User: The target is epidermal growth factor receptor kinase substrate 8-like protein 3.

Target sequence: APFPGLARALYEFRGRNPQELSVRMGDTLQVLDQRKKWWLVQDSQGEKGYVPSNILEPLGQGPPNLHPNSSPAEVTAWLKDKGFSRVTVRCLGVLTGHQLLQMSPEELRAVCPEEWRRVLFKLSSVRTSLGVRD

Starting minibinder: SEDELFEDFFLRVARRVVAADDAGESPAERREFFEEVFRRTFLLFLLLARRSSGGSAFDEESFARYERRWNRFVEEYIDRLLQ

A model of the two together, with the target as the first chain:
């Protein structure tokens, strides 16, 4: 099954409690949740736990997802995956997922006149899957 | 204030736009690309600012003032960012 993203441990980290995962330098981990200082990850054995974000390096990812908590970097990745032009990716990729998902058709048309219909279509699919009505 | 929002958003845009992969393009092509991106993201700034002010933030004079400020920032920052 595709994973939202992979990361590599840049340094060893020894977990200090049951919620933290011990990792070795170079381990590849599946990122399950990203908090400011701590990321929830899963190792190759299926064990889950929190690891400090500053020891992780993001690696190549599975298909990117878009949701309201997406960072601008994640929005950028989603736009690239959907095949939008460089201009559209760089313009809309400055937004968070929340900001992008709130754009109206008129606003999209003003910002990306060449591709706004395709952007709207892809956003509508995301809104439907999230249960967001607008 | 709106001025603080403007500067914060511009810096966010500059950091995001310049942190782009190298497309193998010439310096002139990169400059044109960044200029177009900055122009369009100014529209995004206006949309976001209007949304946070309840839709009443910008009369015609305020719009022109931010547009001139944005163009000045773009000129200054693109030269530095392409160094």
């Amino acid at each position: 099954a595709p994973f939202p993203g992979l990361a590599r441990a840049l340094y060893e980290f020894r977990g200090r409690n049951p919620q933290e995962l011990s990792v070795r330098m170079g381990d590849t981990l599946q990122v399950l949740d990203q908090r400011k200082k701590w990321w929830l990850v899963q190792d190759s054995q299926g064990e889950k736990g929190y690891v400090p974000s500053n020891i992780l390096e993001p690696l190549g990812q599975g298909p990117p997802n878009l949701h309201p908590n997406s960072s601008p970097a994640e929005v950028t990745a989603w736009l690239k995956d959907k095949g939008f032009s460089r201009v559209t990716v760089r313009c809309l990729g400055v937004l968070t997922g929340h900001q992008l998902l709130q754009m109206s058709p008129e606003e999209l048309r003003a910002v990306c006149p060449e591709e706004w219909r395709r952007v709207l279509f892809k956003l509508s699919s995301v809104r439907t899957s999230l249960g967001v009505r607008d | 204030s709106e001025d603080e929002l403007f500067e914060d958003f511009f810096l966010r845009v500059a950091r995001r736009v310049v942190a782009a992969d190298d497309a193998g393009e010439s310096p002139a092509e990169r400059r044109e690309f960044f200029e177009e991106v900055f122009r369009r993201t100014f529209l995004l700034f206006l949309l976001l600012a209007r949304r946070s002010s309840g839709g009443s933030a910008f009369d015609e004079e305020s719009f022109a003032r931010y547009e001139r400020r944005w163009n000045r920032f773009v000129e200054e920052y693109i030269d530095r960012l392409l160094q």

All structures and binding effects discussed here are computed, and none is measured.

What happens with R12H in the binder's first helix and R40F in its second?

Reply: Computed binding goes down sharply, so the starting design remains the template. R40 lies against the target's V87, C91 and V111, hydrogen-bonds to the V111 backbone and forms a salt bridge with E114. F40 keeps the packing and adds P113, but cannot make those polar bonds. H12 gains a hydrogen bond to the backbone of target V94, which makes position 40 the likelier cause.

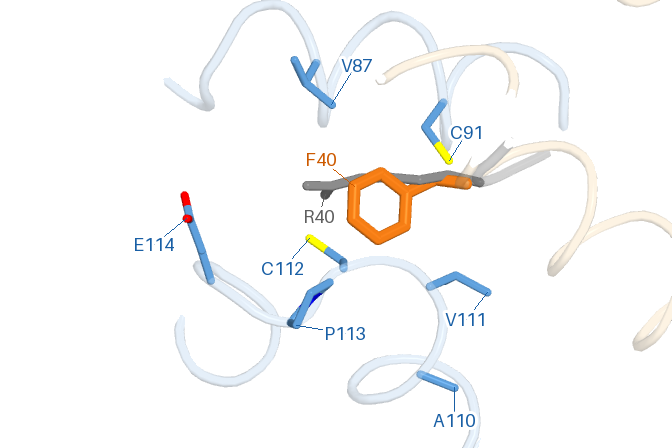
R40F near target V87, C91, V111, P113 and E114, with the old side chain gray, the new one orange and target residues blue. Dashes in these pictures mark polar contacts in a single prediction; the discussion ignores those that don't recur across predictions.

User: What about R12D with L48V, in helix 2?

Reply: Computed binding goes down. R12 only grazes the target's V94 and Q99, and D12 has no lasting contact. The shorter V48 gives up leucine's packing against Q99 and merely brushes it and L95. Either loss could be responsible.

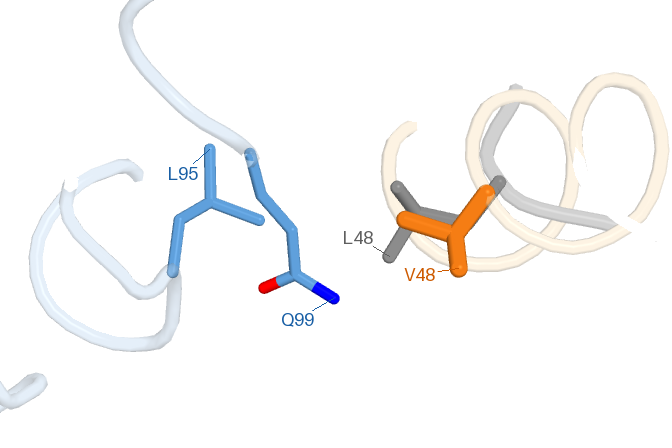
L48V beside target L95 and Q99.

User: And R40I alone?

Reply: It sends computed binding far down. Isoleucine still meets the target's C91 and V111, but loses V87, the backbone hydrogen bond and the E114 salt bridge. Hydrophobic packing alone seems insufficient here.

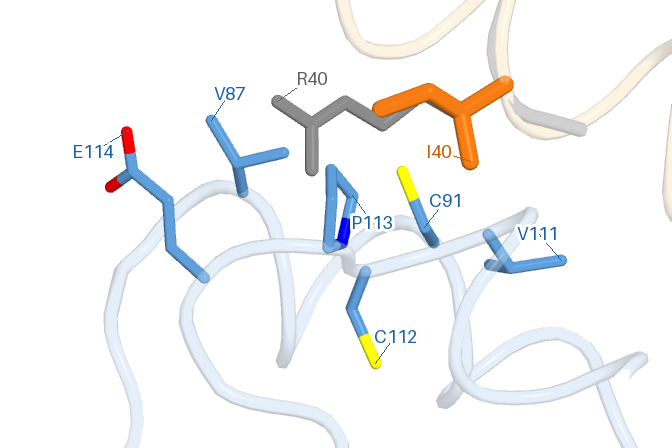
R40I with target V87, C91, V111 and E114.

User: How does R40H fare?

Reply: Computed binding again goes down steeply, and the binder cannot be placed with confidence. Histidine is shorter and mostly uncharged, so it is probably a poor partner for the target's E114.

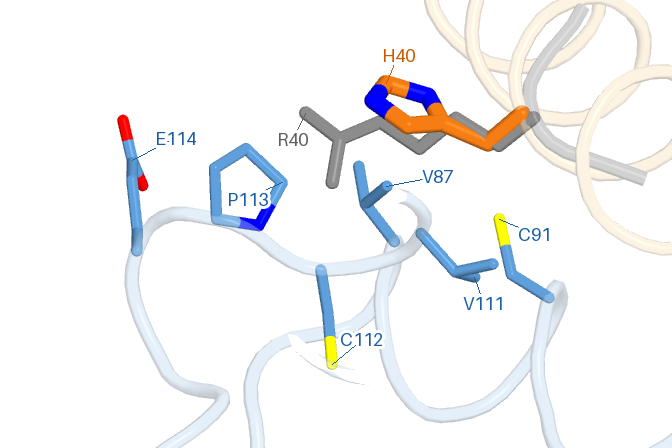
R40H with target V87, C91, V111 and E114.

User: What does R40A do?

Reply: Down goes computed binding, by a wide margin, with no reliable arrangement to inspect. A methyl group presumably replaces neither arginine's packing nor its polar bonds.

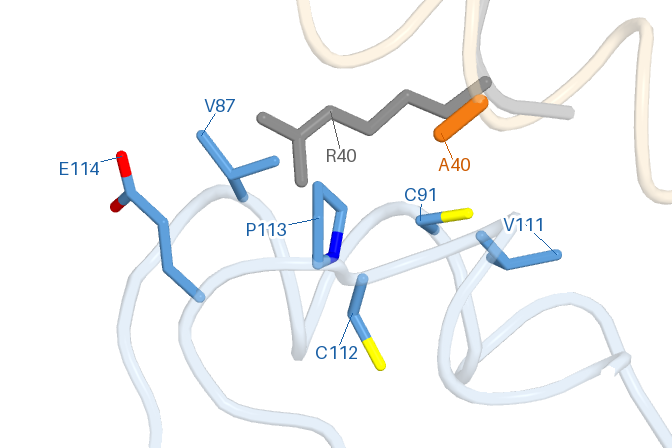
R40A with target V87, C91, V111 and E114.

User: What about L44Y and L48T, both in helix 2?

Reply: The pair takes computed binding down. Y44 meets the same target residues as leucine, L95, M103 and V111, though its bulk and hydroxyl may suit that hydrophobic patch less well. T48 leaves Q99 and only skims E107. Their effects cannot be separated.

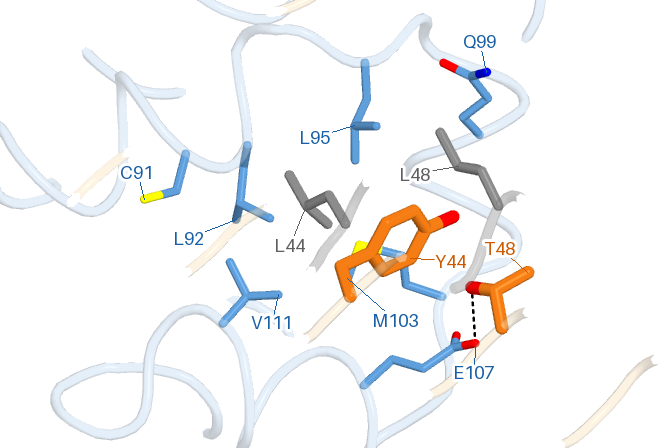
L44Y and L48T with target L95, Q99, M103, E107 and V111.

User: And L47I, in the same helix?

Reply: Computed binding goes up, and this mutant becomes the template. Both side chains rest against the target's E107, so the contacts do not explain the gain. Isoleucine's branching may simply fit better.

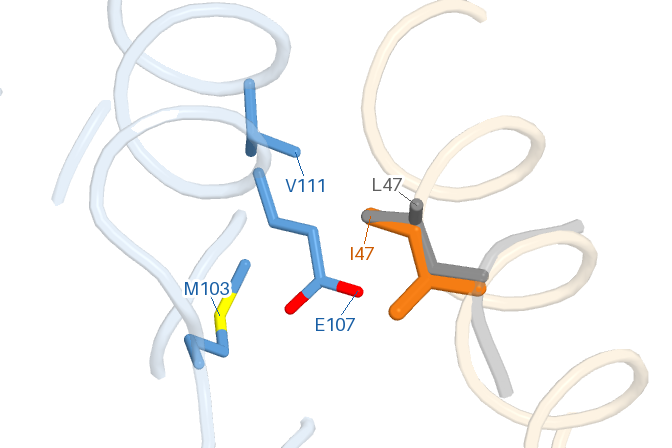
L47I near target M103, E107 and V111.

User: What comes of F33L with I47R, at opposite ends of helix 2's middle stretch?

Reply: Computed binding goes down heavily. F33 spans the target's R86, V87 and R90, while the smaller leucine misses R86. R47 still touches E107 but forms no salt bridge, despite the opposite charges. Either mutation may contribute.

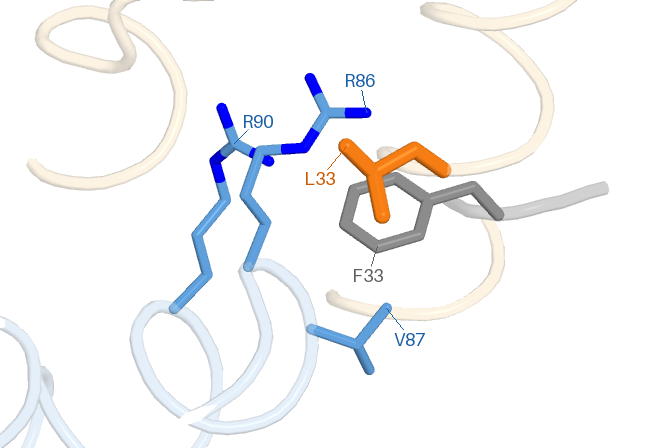
F33L against target R86, V87 and R90.

User: How about E36Y, also in helix 2?

Reply: With tyrosine there, computed binding goes down. E36 hardly reaches the target's V87, whereas Y36 packs against it and hydrogen-bonds to E114. Binder F9 loses its contact with target V94, which might offset those gains, but the cause is unclear.

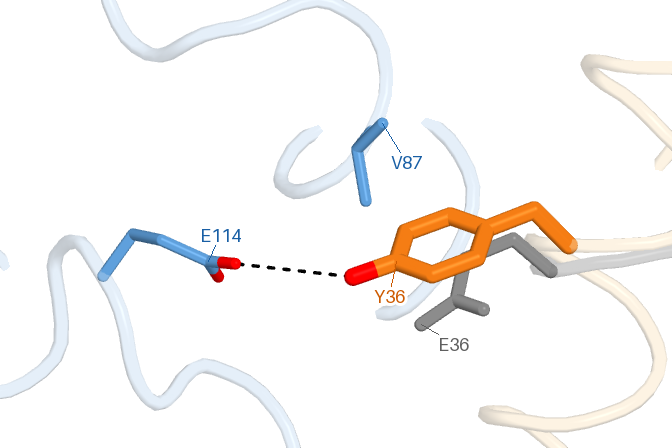
E36Y near target V87 and E114.

User: What about R16Q in helix 1, together with L48N?

Reply: Computed binding goes up greatly, making this the new template. R16 rests on the target's V94. Q16 instead lies against R90 and G93, hydrogen-bonding to T76, R90 and the G93 backbone. A neutral amide can both donate and accept hydrogen bonds, and plausibly suits R90 better than another positive charge does. N48 keeps leucine's contact with Q99 but loses L95, while binder F9 gains both. Position 16 changes more visibly, but neither mutation is tested alone.

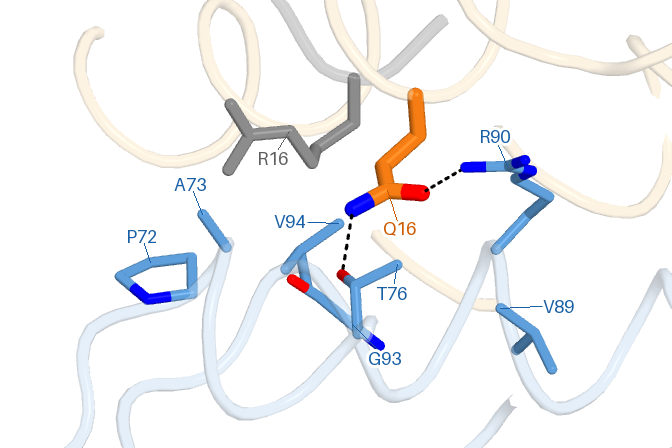
R16Q with target T76, R90, G93 and V94.

User: Does F73L, in the binder's third helix, change anything?

Reply: Computed binding stays about level, and the template is kept. Neither side chain has a steady contact with the target, and small shifts elsewhere make no evident difference.

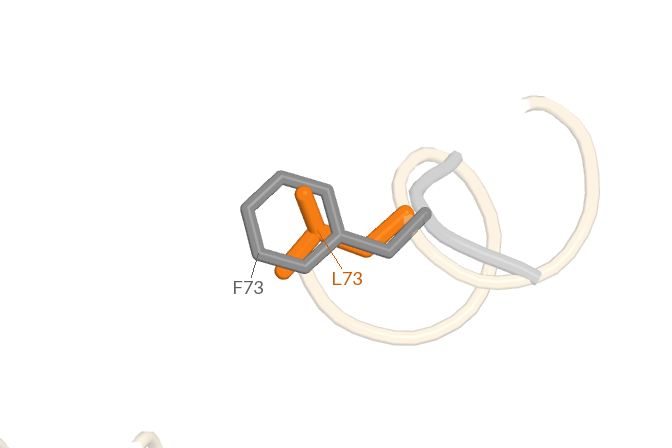
F73L, with no target residue close enough to draw.

User: And E67R, in that helix too?

Reply: Computed binding is essentially unchanged, so it is not adopted. Neither residue engages the target, which probably explains why reversing the charge matters so little.

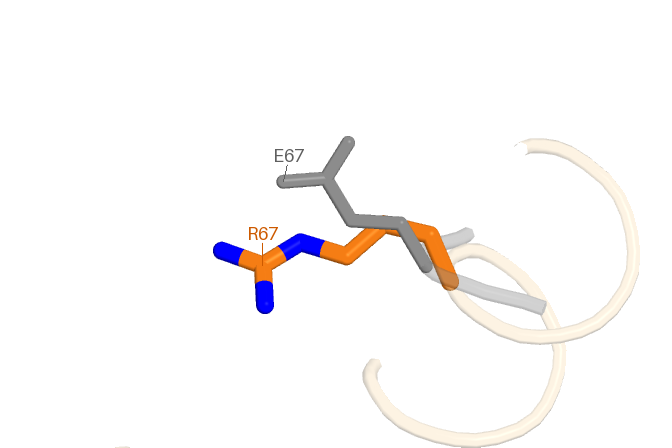
E67R, with no target residue near enough to show.

User: What about V13T in helix 1 with Y66F in helix 3?

Reply: Together they bring computed binding up, and both join the template. T13, like valine, only brushes the target's V94, and position 66 makes no steady contact in either form. Binder T41 regains target C91 while binder F9 loses Q99, but the contacts offer no clear explanation.

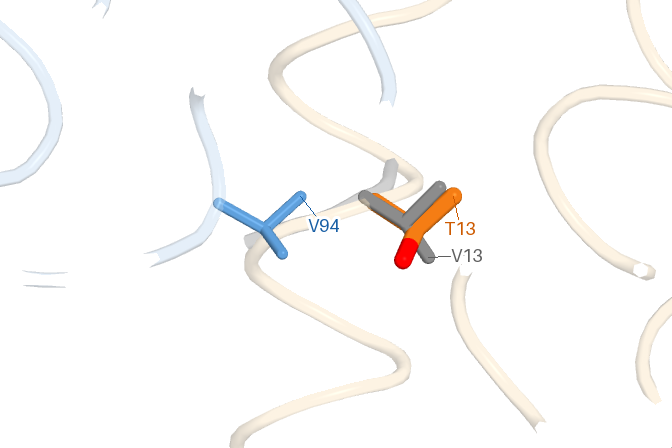
V13T beside target V94.

User: How do A19E, in helix 1, and R40G fare?

Reply: Computed binding goes far down. E19 loses alanine's faint contact with the target's R90. G40 has no side chain to bond with V111 or E114, and scarcely touches C91 and V111. The binder shifts, and its F9 comes off target V94 and L95. Given the earlier mutants, losing R40 is probably the main cause.

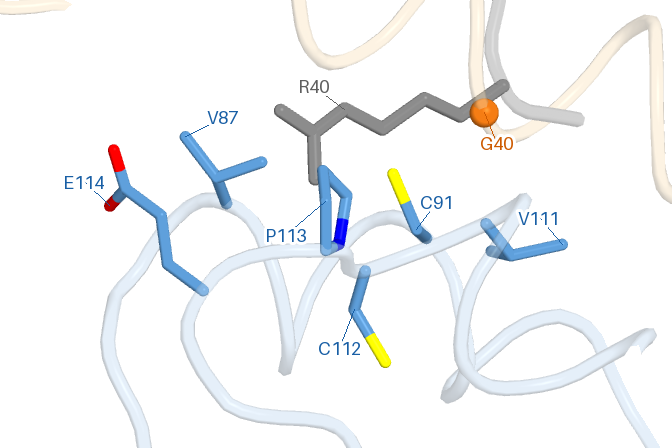
R40G with target V87, C91, V111 and E114.

User: And E4A, near the start of helix 1?

Reply: Computed binding holds steady, and the template stays as it is. Neither glutamate nor alanine makes a lasting contact with the target.

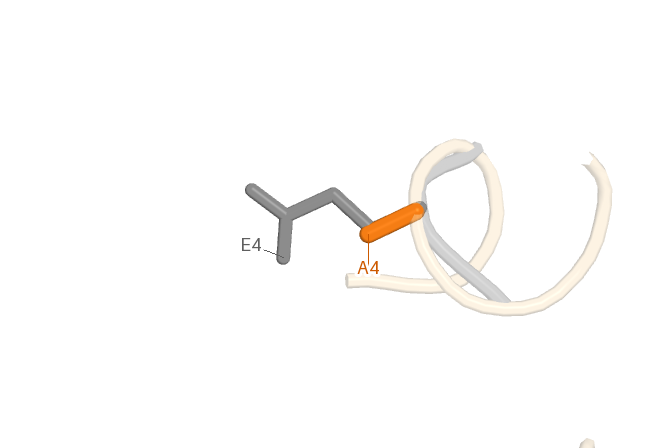
E4A, with no target residue within drawing range.

User: What happens with Q16L and L44Y?

Reply: Computed binding goes down drastically, and no dependable placement emerges. Leucine cannot make Q16's hydrogen bonds to the target's T76, R90 and G93, and tyrosine may crowd the patch of L95, M103 and V111 that L44 covers. Both are plausible causes.

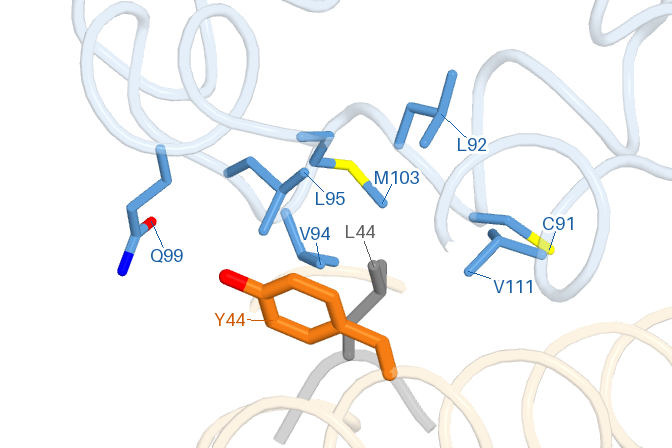
L44Y with target L95, M103 and V111.

User: What about F33W?

Reply: It drives computed binding down a long way. Tryptophan touches the target's R86, V87 and R90 just as phenylalanine does. However, binder F9 loses target L95, and binder R12 loses its V94 packing and Q99 hydrogen bond. The larger ring may be nudging helix 1 out of position.

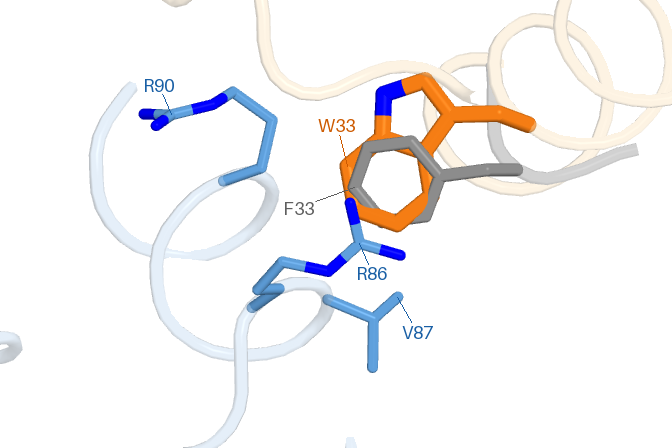
F33W against target R86, V87 and R90.

User: And F9W, in helix 1, with R40Y?

Reply: Computed binding goes down markedly. W9 loses phenylalanine's hold on the target's V94 and L95, and binder R12 lets go of V94 and Q99. Y40 keeps arginine's packing and adds P113, but lacks the V111 backbone bond and E114 salt bridge. Both sites lose contacts, so neither can take sole blame.

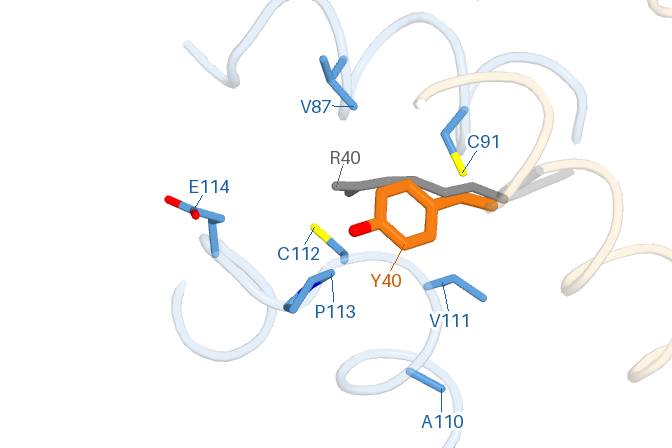
R40Y with target V87, C91, V111, P113 and E114.

User: What does R40Q do?

Reply: Here too computed binding goes down sharply, and the binder's position is uncertain. Glutamine can hydrogen-bond, but it is shorter and neutral, suggesting that the site by the target's E114 needs arginine's reach and charge.

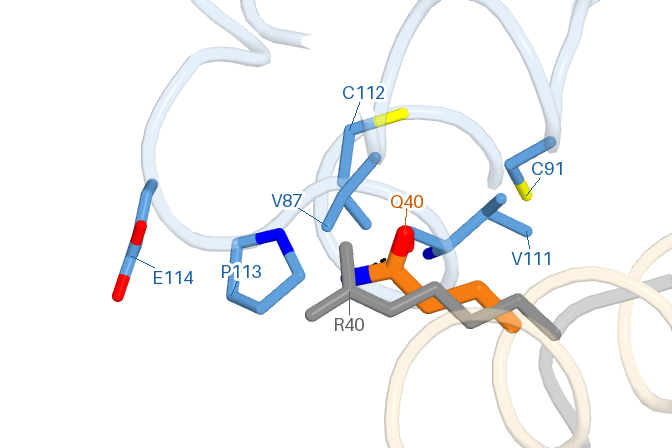
R40Q with target V87, C91, V111 and E114.

User: Which design is best overall, and what does this target want?

Reply: The best carries V13T, R16Q, L47I, L48N and Y66F. Its computed binding is far above the starting design's, and its interface is confidently predicted.

Final sequence: SEDELFEDFFLRTARQVVAADDAGESPAERREFFEEVFRRTFLLFLINARRSSGGSAFDEESFARFERRWNRFVEEYIDRLLQ

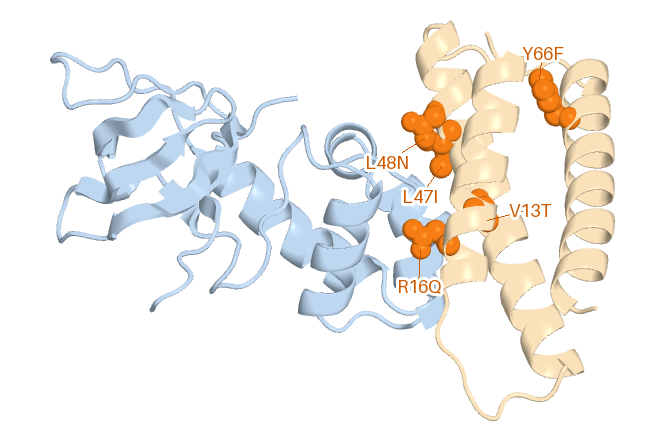
The final complex, with the target pale blue, the binder pale orange and side chains that differ from the start as orange spheres.

The predictions favor arginine at binder position 40 above all, lying across the target's V87, C91 and V111 and bonding to the V111 backbone and E114. Every mutant that replaces it has far lower computed binding.

Along the rest of helix 2, they favor phenylalanine at 33 against target R86, V87 and R90, leucine at 44 on L95, M103 and V111, and isoleucine at 47 beside E107. Binder V37 and T41 cover target C91, while binder E25 and R51 form salt bridges with target R86 and E107.

In helix 1, the favored design has F9 on target V94 and L95, R12 hydrogen-bonding to the V94 backbone and Q99, and a neutral amide, Q16, bonding to T76, R90 and G93. Q16 is supported only as a pair with binder N48, as T13 is with F66.

The predictions argue against tryptophan at 33 and tyrosine at 36 and, less certainly, against larger rings at 9 or 44 and a smaller side chain at 33. The mutations tried at binder positions 4, 67 and 73, away from the interface, offer no predicted gain.